# Reading a Helical Toxin Surface, One Nanobody Change at a Time

Picture a phenylalanine on a helix: a broad, greasy ring with charged glutamates not far away on the same helical surface. A binder that settles here has to satisfy both kinds of neighbour. The target is Toxin, a bacterial protein, and the binder is a nanobody, which reaches out with three loops, CDR1, CDR2 and CDR3.

Structures and verdicts alike are computed here; nobody has measured an affinity.

Target sequence: MSKKYFLTRKAAIDFENIIKYTLEEWGLNQVSIYQNQLKNRLNAIVTFPDLGRKHPKLTTDIYYVSEGKHYIFYRQCDDGIEILRFLHHQMDIIKHISDEL

Starting nanobody: QVQLQESGGGLVQAGGSLRLSCAASGNISRYLLMGWYRQAPGKERELVAGISPSGYLFYADSVKGRFTISRDNAKNTVYLQMNSLKPEDTAVYYCAVLKPDLSPNLNVPTYWGQGTQVTVSS

Modelled complex:
């Protein structure tokens, strides 16, 4: 009931960059669609935190799920779910997430 | 909070021109799109023209070649130059800013001005 998600500063920047790219390449309609898909995935993580997979080279408390062309990295905290990053499937996960460790 | 002030509407004959201005104040950092929507009586509000911080331009098909959006970054002001106006361009024109409000949620609300009436007589 009181569980929710929180974005790190880097996750917020990641999301803003995704929306900027989507707007410029695909237009406003696709922004609305993809924003809702990402939001719905985050709500599913809050409801079912065990949905995600573990990455063998990351700490055991970091999980990720896929939505569209992006991975969503998160961990469980006392107050809910901390969203660490939104990384494109083609990005080097270890390089881009190491600052959150 | 974002505040938007439109000006430049009015009555004009078909074939004429108007220039709309929208001054934005408040926290507009990190906006995604600034532009203009319009709403004719009994119609839904539609996006007419938009400009992103990186210079991406959007125009509705119905206004391409007739309307030009531009931005003065120093004044946080966007302009809509409307040429070759037609009676079907008659509407209330709303300035709009699409700006993320992401912390802690993934919200990308649209902020609206009060609207300015444009009336094109035949």
């Amino acid at each position: 009931m009181s569980k929710k998600y929180f974005l790190t500063r880097k996750a917020a920047i990641d999301f803003e960059n995704i929306i900027k790219y989507t707007l410029e390449e695909w237009g406003l309609n696709q922004v609305s669609i993809y924003q809702n898909q990402l939001k719905n995935r985050l709500n599913a993580i809050v409801t079912f935190p065990d949905l995600g997979r573990k990455h063998p080279k990351l700490t055991t408390d970091i999980y990720y799920v896929s939505e569209g062309k992006h991975y969503i990295f998160y961990r469980q905290c006392d107050d809910g779910i901390e969203i660490l990053r939104f990384l494109h499937h083609q990005m080097d996960i270890i390089k881009h997430i190491s600052d959150e460790l | 909070q974002v505040q938007l002030q439109e000006s430049g509407g009015g009555l004009v004959q078909a074939g004429g021109s108007l220039r709309l201005s929208c001054a934005a104040s408040g926290n507009i950092s990190r906006y995604l799109l600034m532009g203009w929507y319009r709403q004719a009586p009994g119609k839904e509000r539609e996006l007419v023209a938009g400009i992103s911080p990186s210079g991406y331009l959007f125009y509705a098909d119905s206004v391409k070649g007739r309307f030009t959006i531009s931005r003065d970054n120093a004044k946080n002001t966007v302009y809509l130059q409307m040429n070759s106006l037609k009676p079907e361009d008659t509407a209330v024109y709303y300035c709009a800013v699409l700006k993320p409000d992401l912390s802690p949620n993934l919200n990308v609300p649209t902020y609206w001005g009060q609207g300015t009436q444009v009336t094109v007589s035949s």

Residues are numbered sequentially along each chain. Each candidate is compared with the baseline, meaning the best design so far.

## 1. Position 31

Problem: Would you expect p.Tyr31Val, in the binder's CDR1, to destabilise the binder–target complex?

Solution: No, the complex is likely stabilised, and the candidate becomes the baseline. The starting design has no settled placement on the target, so Tyr31's old role can't be read. In the new model, Val31 itself has no steady contact with the target. The change swaps a large aromatic side chain for a small greasy one, but the contacts don't explain why that helps.

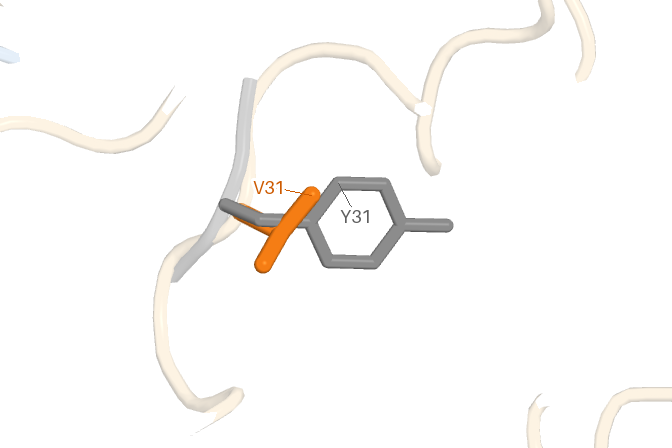
Close-up of p.Tyr31Val, with the old side chain in gray and the new one in orange; target residues would be blue, but none is close enough to be drawn. In every panel, a dashed line is a polar contact in that particular model; some don't hold up in repeat predictions, and the text doesn't count them.

## 2. Positions 33, 98 and 102

Problem: Would you expect p.Leu33Ile in CDR1, with p.Leu98Ile and p.Leu102Ile in CDR3, to loosen this binder's hold on the target?

Solution: Yes, it is predicted to loosen greatly, so the baseline stays. There, Leu33 packs against the target's Leu23 and Leu28, Leu98 grazes the same pair, and Leu102 sits against Ala12, Phe15 and Glu16. The candidate has no reliable placement, so its contacts can't be read. Isoleucine is as greasy as leucine but branches closer to the backbone, so shape may matter. Which change is responsible remains open.

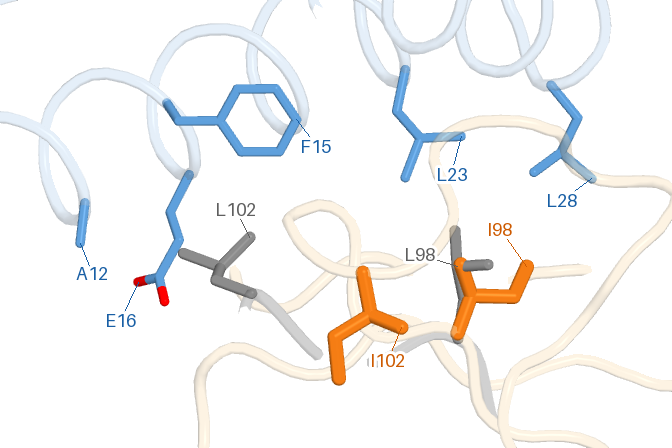
Close-up of p.Leu102Ile and p.Leu98Ile, laid onto the earlier design's pose, near target residues Ala12, Phe15, Glu16, Leu23 and Leu28.

## 3. Positions 52, 56 and 102

Problem: Would p.Ser52Asn and p.Tyr56Leu in CDR2, plus p.Leu102Ile in CDR3, make the binder better?

Solution: Probably not; it looks about the same, and the baseline is kept. Ser52 hydrogen-bonds to the target's Glu24, while Asn52 only grazes it. Leu56 still packs on Glu24, as Tyr56 did. Ile102 keeps Ala12 and Phe15 but gives up Glu16. Elsewhere, the binder's Ser54 loses its hydrogen bond to Glu24, and Leu32 gains packing on Lys20. These gains and losses may roughly cancel.

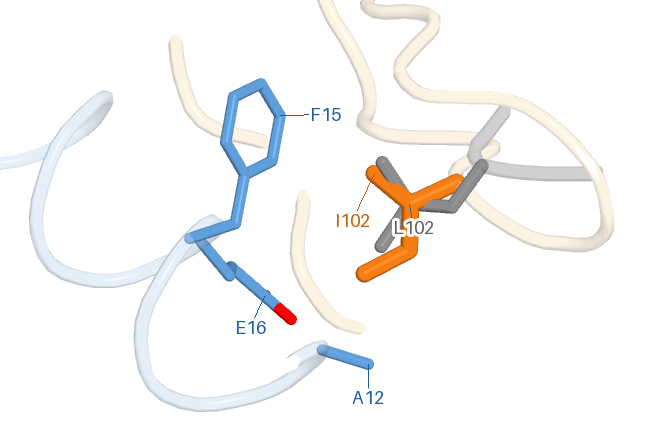
Close-up of p.Leu102Ile near target residues Ala12, Phe15 and Glu16.

## 4. Position 33

Problem: Does p.Leu33Trp, a single change in CDR1, leave predicted binding unchanged?

Solution: No, predicted binding goes down, and by a lot. The baseline stands. Its Leu33 packs on the target's Leu23 and Leu28; with Trp33, the model no longer finds a dependable placement. Tryptophan is greasy too, so the likelier difficulty is its much greater size. As the only change made, it carries the whole predicted loss.

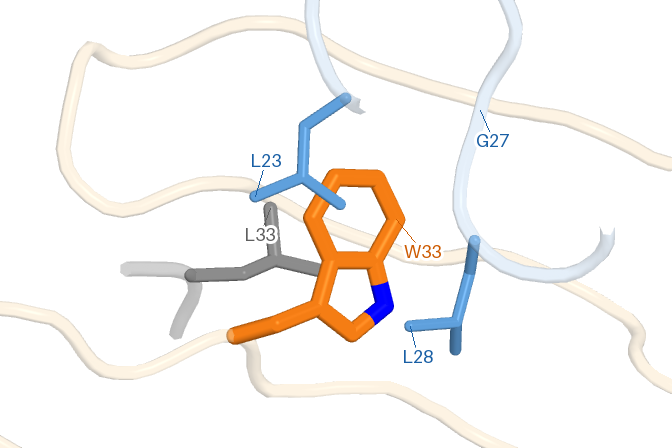
Close-up of p.Leu33Trp near target residues Leu23, Gly27 and Leu28.

## 5. Positions 30, 33 and 98

Problem: Would p.Arg30Ser and p.Leu33Trp in CDR1, together with p.Leu98Phe in CDR3, hurt how this binder sticks to the target?

Solution: Yes, it's predicted to hurt badly, and the baseline is unchanged. That design has Arg30 in a salt bridge with the target's Glu16, Leu33 on Leu23 and Leu28, and Leu98 lightly touching those two leucines. None of the replacements has a contact that can be trusted. Since p.Leu33Trp alone brings a large predicted loss, it may be enough to explain this one; the other two changes can't be judged.

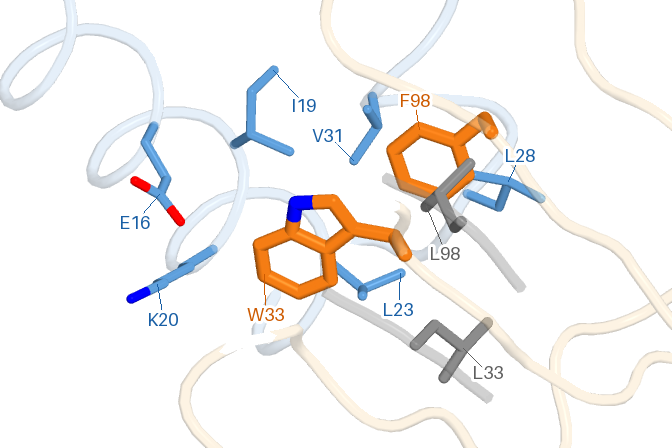
Close-up of p.Leu33Trp and p.Leu98Phe near target residues Glu16, Ile19, Lys20, Leu23, Leu28 and Val31.

## 6. Positions 30, 102 and 106

Problem: Would you expect p.Arg30Glu in CDR1, with p.Leu102Phe and p.Leu106Phe in CDR3, to destabilise the binder–target complex?

Solution: Yes, the complex is likely destabilised, heavily so, and the baseline stays put. In it, Arg30 bridges to the target's Glu16, Leu102 packs on Ala12, Phe15 and Glu16, and Leu106 packs on Leu7, Phe15, Lys39 and Leu42. The candidate's placement is too uncertain to show what replaces them. Glu30 would bring a negative charge towards the negative Glu16, a plausible source of repulsion, though the two phenylalanines may matter as much.

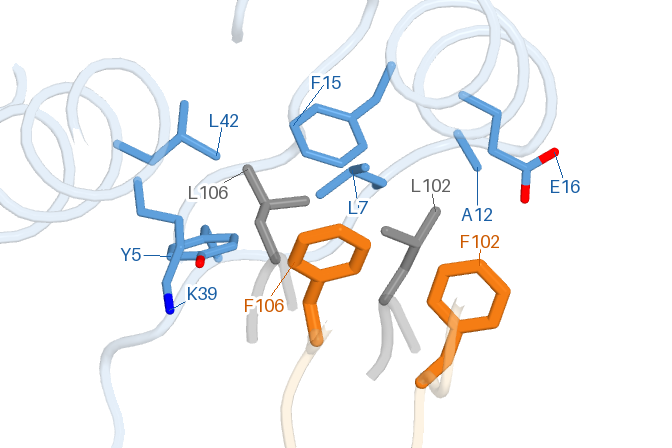
Close-up of p.Leu106Phe and p.Leu102Phe, laid onto the earlier design's pose, near target residues Tyr5, Leu7, Ala12, Phe15, Glu16, Lys39 and Leu42.

## 7. Positions 106, 107 and 108

Problem: Would you expect p.Leu106Gln, p.Asn107Glu and p.Val108His, three neighbours in CDR3, to loosen this binder's hold on the target?

Solution: Yes, the hold is predicted to loosen, and the baseline carries on. Its Leu106 packs on the target's Leu7, Phe15, Lys39 and Leu42; Asn107 hydrogen-bonds to Lys39; Val108 packs on Phe15, Ile19 and Gln35, and its backbone hydrogen-bonds to Gln35. The new model can't be placed firmly enough to compare. One likely cost is putting polar Gln106 where a greasy side chain had packed, but the three changes aren't separated.

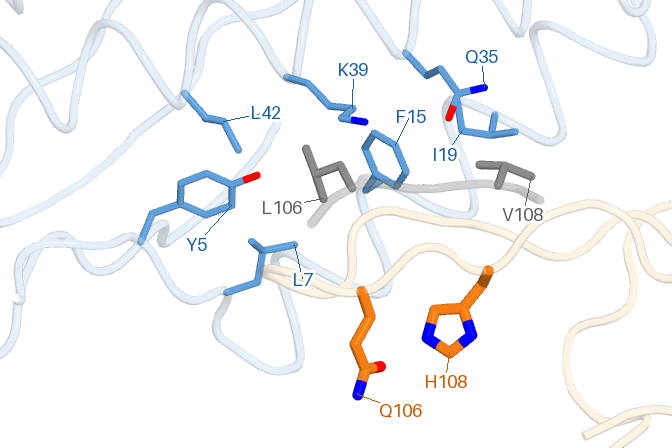
Close-up of p.Leu106Gln and p.Val108His, laid onto the earlier design's pose, near target residues Tyr5, Leu7, Phe15, Ile19, Gln35, Lys39 and Leu42.

## 8. Position 52

Problem: Would p.Ser52His, alone in CDR2, make the binder better?

Solution: Probably not; it looks far worse, and the baseline remains. Ser52 hydrogen-bonds to the target's Glu24, whereas the His52 model has no placement worth reading. Histidine can also form hydrogen bonds, so its bulk is the more likely trouble.

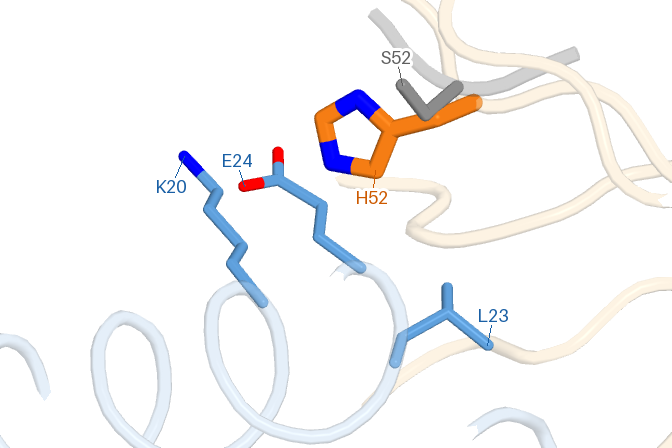
Close-up of p.Ser52His near target residues Lys20, Leu23 and Glu24.

## 9. Positions 32, 98 and 106

Problem: Does p.Leu32Asn in CDR1, combined with p.Leu98Ile and p.Leu106Ile in CDR3, leave predicted binding unchanged?

Solution: No, predicted binding goes down sharply. The baseline is retained, with Leu32 packing on the target's Ile19, Leu98 brushing Leu23 and Leu28, and Leu106 against Leu7, Phe15, Lys39 and Leu42. The candidate offers no dependable contacts in return. Asparagine is polar and a poor match for greasy Ile19, which may contribute, but the trio can't be untangled.

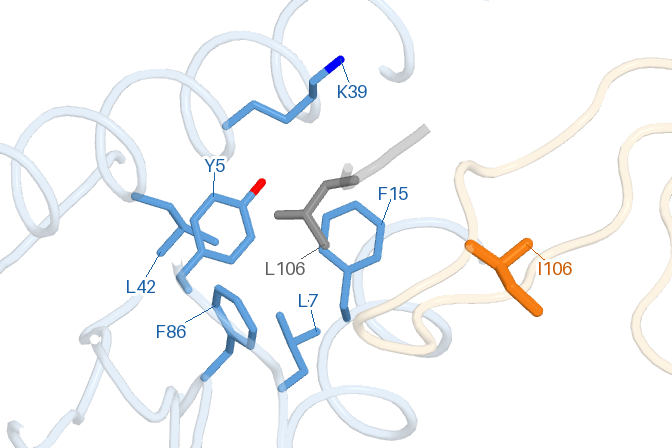
Close-up of p.Leu106Ile, laid onto the earlier design's pose, near target residues Tyr5, Leu7, Phe15, Lys39, Leu42 and Phe86.

## 10. Position 56

Problem: Would p.Tyr56Val, by itself in CDR2, hurt how this binder sticks to the target?

Solution: No, it should help, actually, and this candidate becomes the new baseline. Val56 packs on the target's Glu24 just as Tyr56 did, so a smaller side chain seems sufficient here. In CDR3, the backbone of Asn105 gains a hydrogen bond to the target's Lys39. How a CDR2 change leads to that, the contacts don't say.

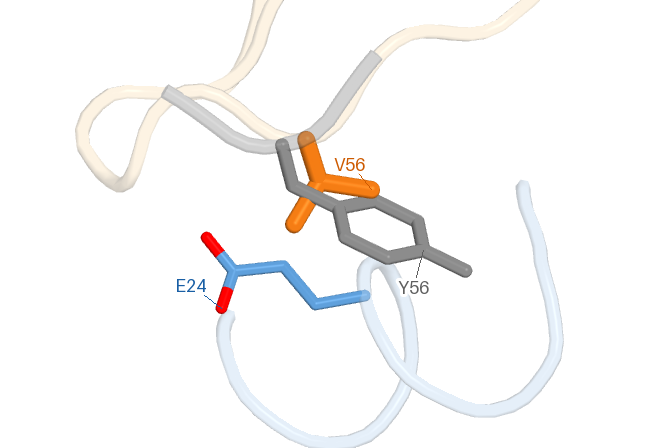
Close-up of p.Tyr56Val near target residue Glu24.

## 11. Position 52 again

Problem: Would you expect p.Ser52Arg, a single CDR2 change, to destabilise the binder–target complex?

Solution: Yes, the complex is likely destabilised, and strongly. The baseline keeps Ser52, which packs on and hydrogen-bonds to the target's Glu24. On paper, positive arginine suits negative Glu24, yet the model loses its footing. Opposite charge doesn't appear to make up for the much longer, bulkier side chain.

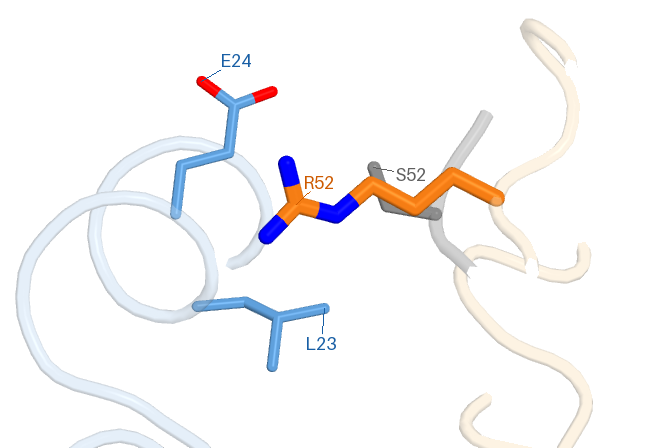
Close-up of p.Ser52Arg near target residues Leu23 and Glu24.

## 12. Positions 56, 102 and 106

Problem: Would you expect p.Val56Ala in CDR2, with p.Leu102Phe and p.Leu106Tyr in CDR3, to loosen this binder's hold on the target?

Solution: Yes, it is predicted to loosen by a wide margin, leaving the baseline in place. There, Val56 packs on the target's Glu24, Leu102 on Ala12, Phe15 and Glu16, and Leu106 on Tyr5, Leu7, Phe15, Lys39 and Leu42, with a backbone hydrogen bond from Leu106 to Gln35. No firm placement survives in the candidate. The two bulky rings may crowd a surface that leucines fit, but Ala56 can't be ruled out as a cause.

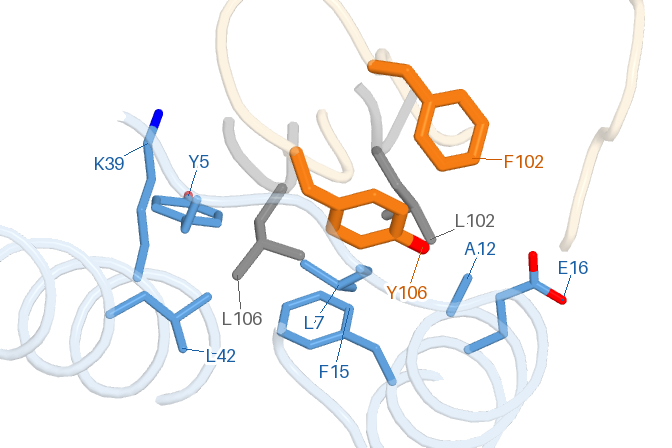
Close-up of p.Leu106Tyr and p.Leu102Phe near target residues Tyr5, Leu7, Ala12, Phe15, Glu16, Lys39 and Leu42.

## 13. Positions 98, 106 and 108

Problem: Would p.Leu98Val, p.Leu106Asp and p.Val108Thr, all in CDR3, make the binder better?

Solution: Probably not; it looks worse, so the baseline holds. Val98 grazes the target's Leu28 much as Leu98 did. Asp106 gives up Leu106's broad packing and its backbone bond to Gln35, keeping only a light touch on Lys39. Thr108 loses Val108's packing on Gln35. The whole pose shifts, and the binder's Asp101 gains a salt bridge with Lys39 and a backbone hydrogen bond to Gln35. These new polar contacts probably don't repay the lost greasy packing.

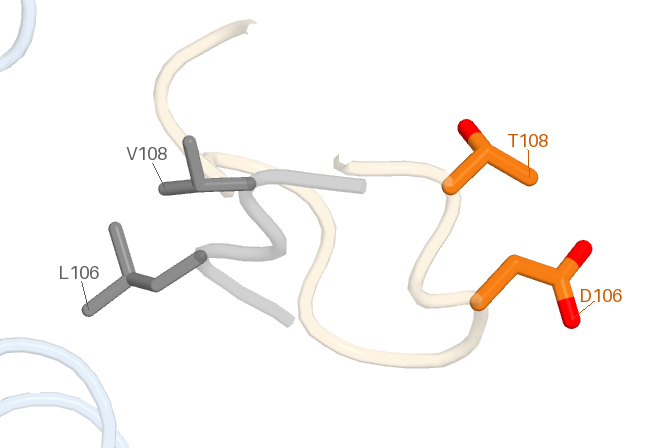
Close-up of p.Leu106Asp and p.Val108Thr, with the old binder laid onto the new pose and no target residue close enough to be drawn.

## 14. Positions 100, 105 and 108

Problem: Does the CDR3 trio p.Pro100Phe, p.Asn105Pro and p.Val108Leu leave predicted binding unchanged?

Solution: No, predicted binding goes up, and the trio joins the baseline. Pro100 packs only on the target's Glu16; Phe100 reaches Glu16, Ile19 and Lys20. Pro105 loses Asn105's backbone hydrogen bond to Lys39 and just touches Tyr5 and Lys39. Leu108 stays on Gln35, as Val108 did. Nearby, Leu32 gains Leu23 and Pro104 gains Tyr5, while Arg30 stops packing on Glu16 and Leu106 leaves Leu42. The larger greasy surface of Phe100 is a reasonable explanation, though not an isolated one.

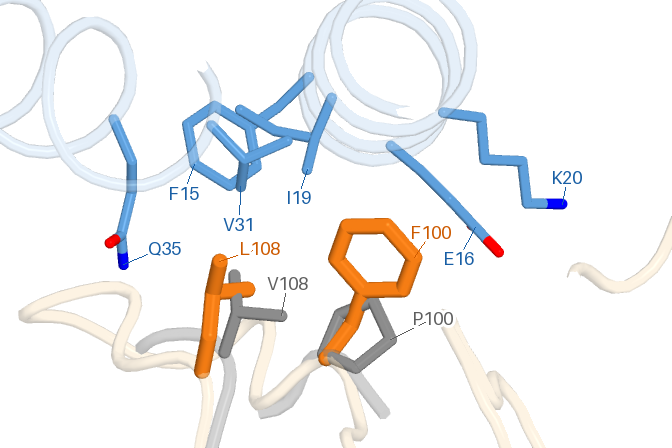
Close-up of p.Val108Leu and p.Pro100Phe near target residues Phe15, Glu16, Ile19, Lys20, Val31 and Gln35.

## 15. Positions 30, 56 and 98

Problem: Would p.Arg30Asn in CDR1, p.Val56Tyr in CDR2 and p.Leu98Met in CDR3 hurt how this binder sticks to the target?

Solution: No, likely no real effect, and the baseline is not replaced. Asn30 merely grazes the target's Glu16, where Arg30 formed a salt bridge. Tyr56 adds Leu23 to the Glu24 packing of Val56, and Met98 packs on Leu28, which Leu98 only brushed. Against that, Leu33 and Phe58 lose Leu23, and Ser52 loses its hydrogen bond to Glu24. Gains and losses may balance.

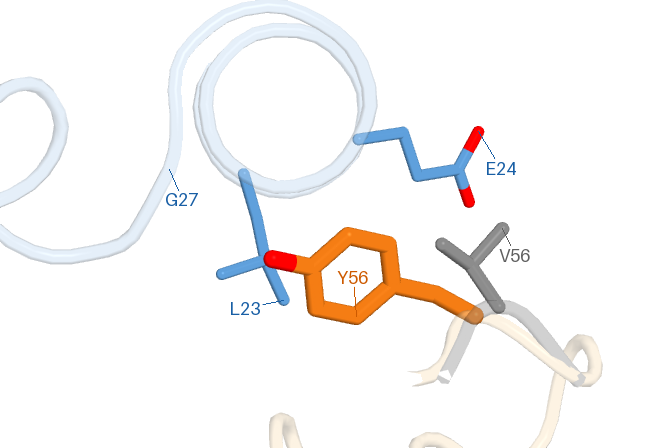
Close-up of p.Val56Tyr near target residues Leu23, Glu24 and Gly27.

## 16. Positions 34, 54 and 107

Problem: Would you expect p.Met34Arg in CDR1, p.Ser54Gly in CDR2 and p.Asn107Asp in CDR3 to destabilise the binder–target complex?

Solution: No, the complex is likely stabilised, and the candidate becomes the baseline. Asp107 forms a salt bridge with the target's Lys39, where Asn107 made a hydrogen bond; opposite charges plausibly strengthen that contact. Gly54 bonds to Glu24 through its backbone, replacing Ser54's hydrogen bond. Position 34 has no steady target contact before or after, so any contribution from Arg34 goes unexplained.

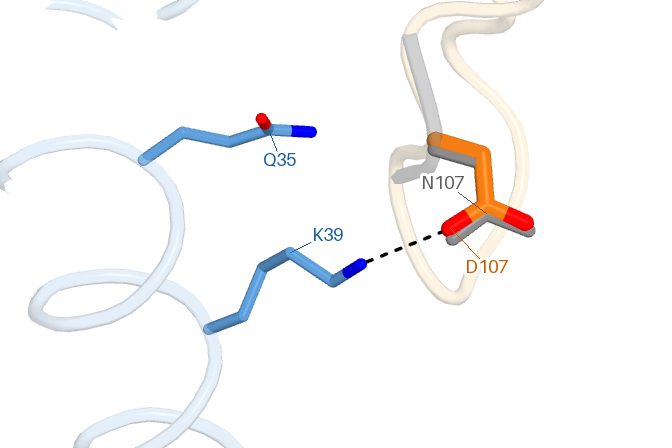
Close-up of p.Asn107Asp near target residues Gln35 and Lys39.

## The final design

The last candidate is the overall best, predicted to be far better than the start, with a confidently modelled interface.

Final nanobody: QVQLQESGGGLVQAGGSLRLSCAASGNISRVLLRGWYRQAPGKERELVAGISPGGVLFYADSVKGRFTISRDNAKNTVYLQMNSLKPEDTAVYYCAVLKFDLSPPLDLPTYWGQGTQVTVSS

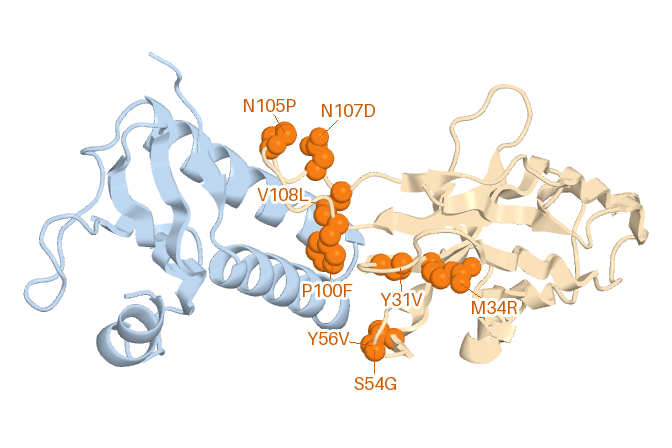
The whole final complex, with the target in pale blue, the binder in pale orange, and the side chains that differ from the start as orange spheres.

## What this target wants from a binder

The predictions favor a greasy core with polar contacts around it. In CDR1, Leu32 and Leu33 cover the target's Ile19, Lys20, Leu23 and Leu28. Position 33 has the clearest warning: tryptophan alone is predicted to be very costly.

In CDR2, the predictions favor something small at position 52, beside Glu24. Histidine and arginine each fail there on their own, while asparagine appears only in a mixed candidate that breaks even. At position 56, valine alone improves on tyrosine, although tyrosine returns in a later trio without a clear penalty. Gly54 adds a backbone bond to Glu24.

In CDR3, Leu102 and Leu106 meet Ala12, Leu7 and Phe15. Every candidate that alters Leu106 is predicted to do worse, whether the replacement is polar, charged, aromatic or isoleucine, but always with other changes alongside. Phenylalanine at 102 also appears only in losing groups, so caution about it is sensible rather than proven. Phe100, packing on Glu16, Ile19 and Lys20, and Leu108, on Gln35, come from a winning trio and share its credit.

For charge, the predictions favor Asp107 facing Lys39, again within a group. Charge matching is no guarantee, as arginine opposite Glu24 shows. The safest starting point is to keep the leucines, keep position 52 small, and add charge only where it doesn't displace greasy packing.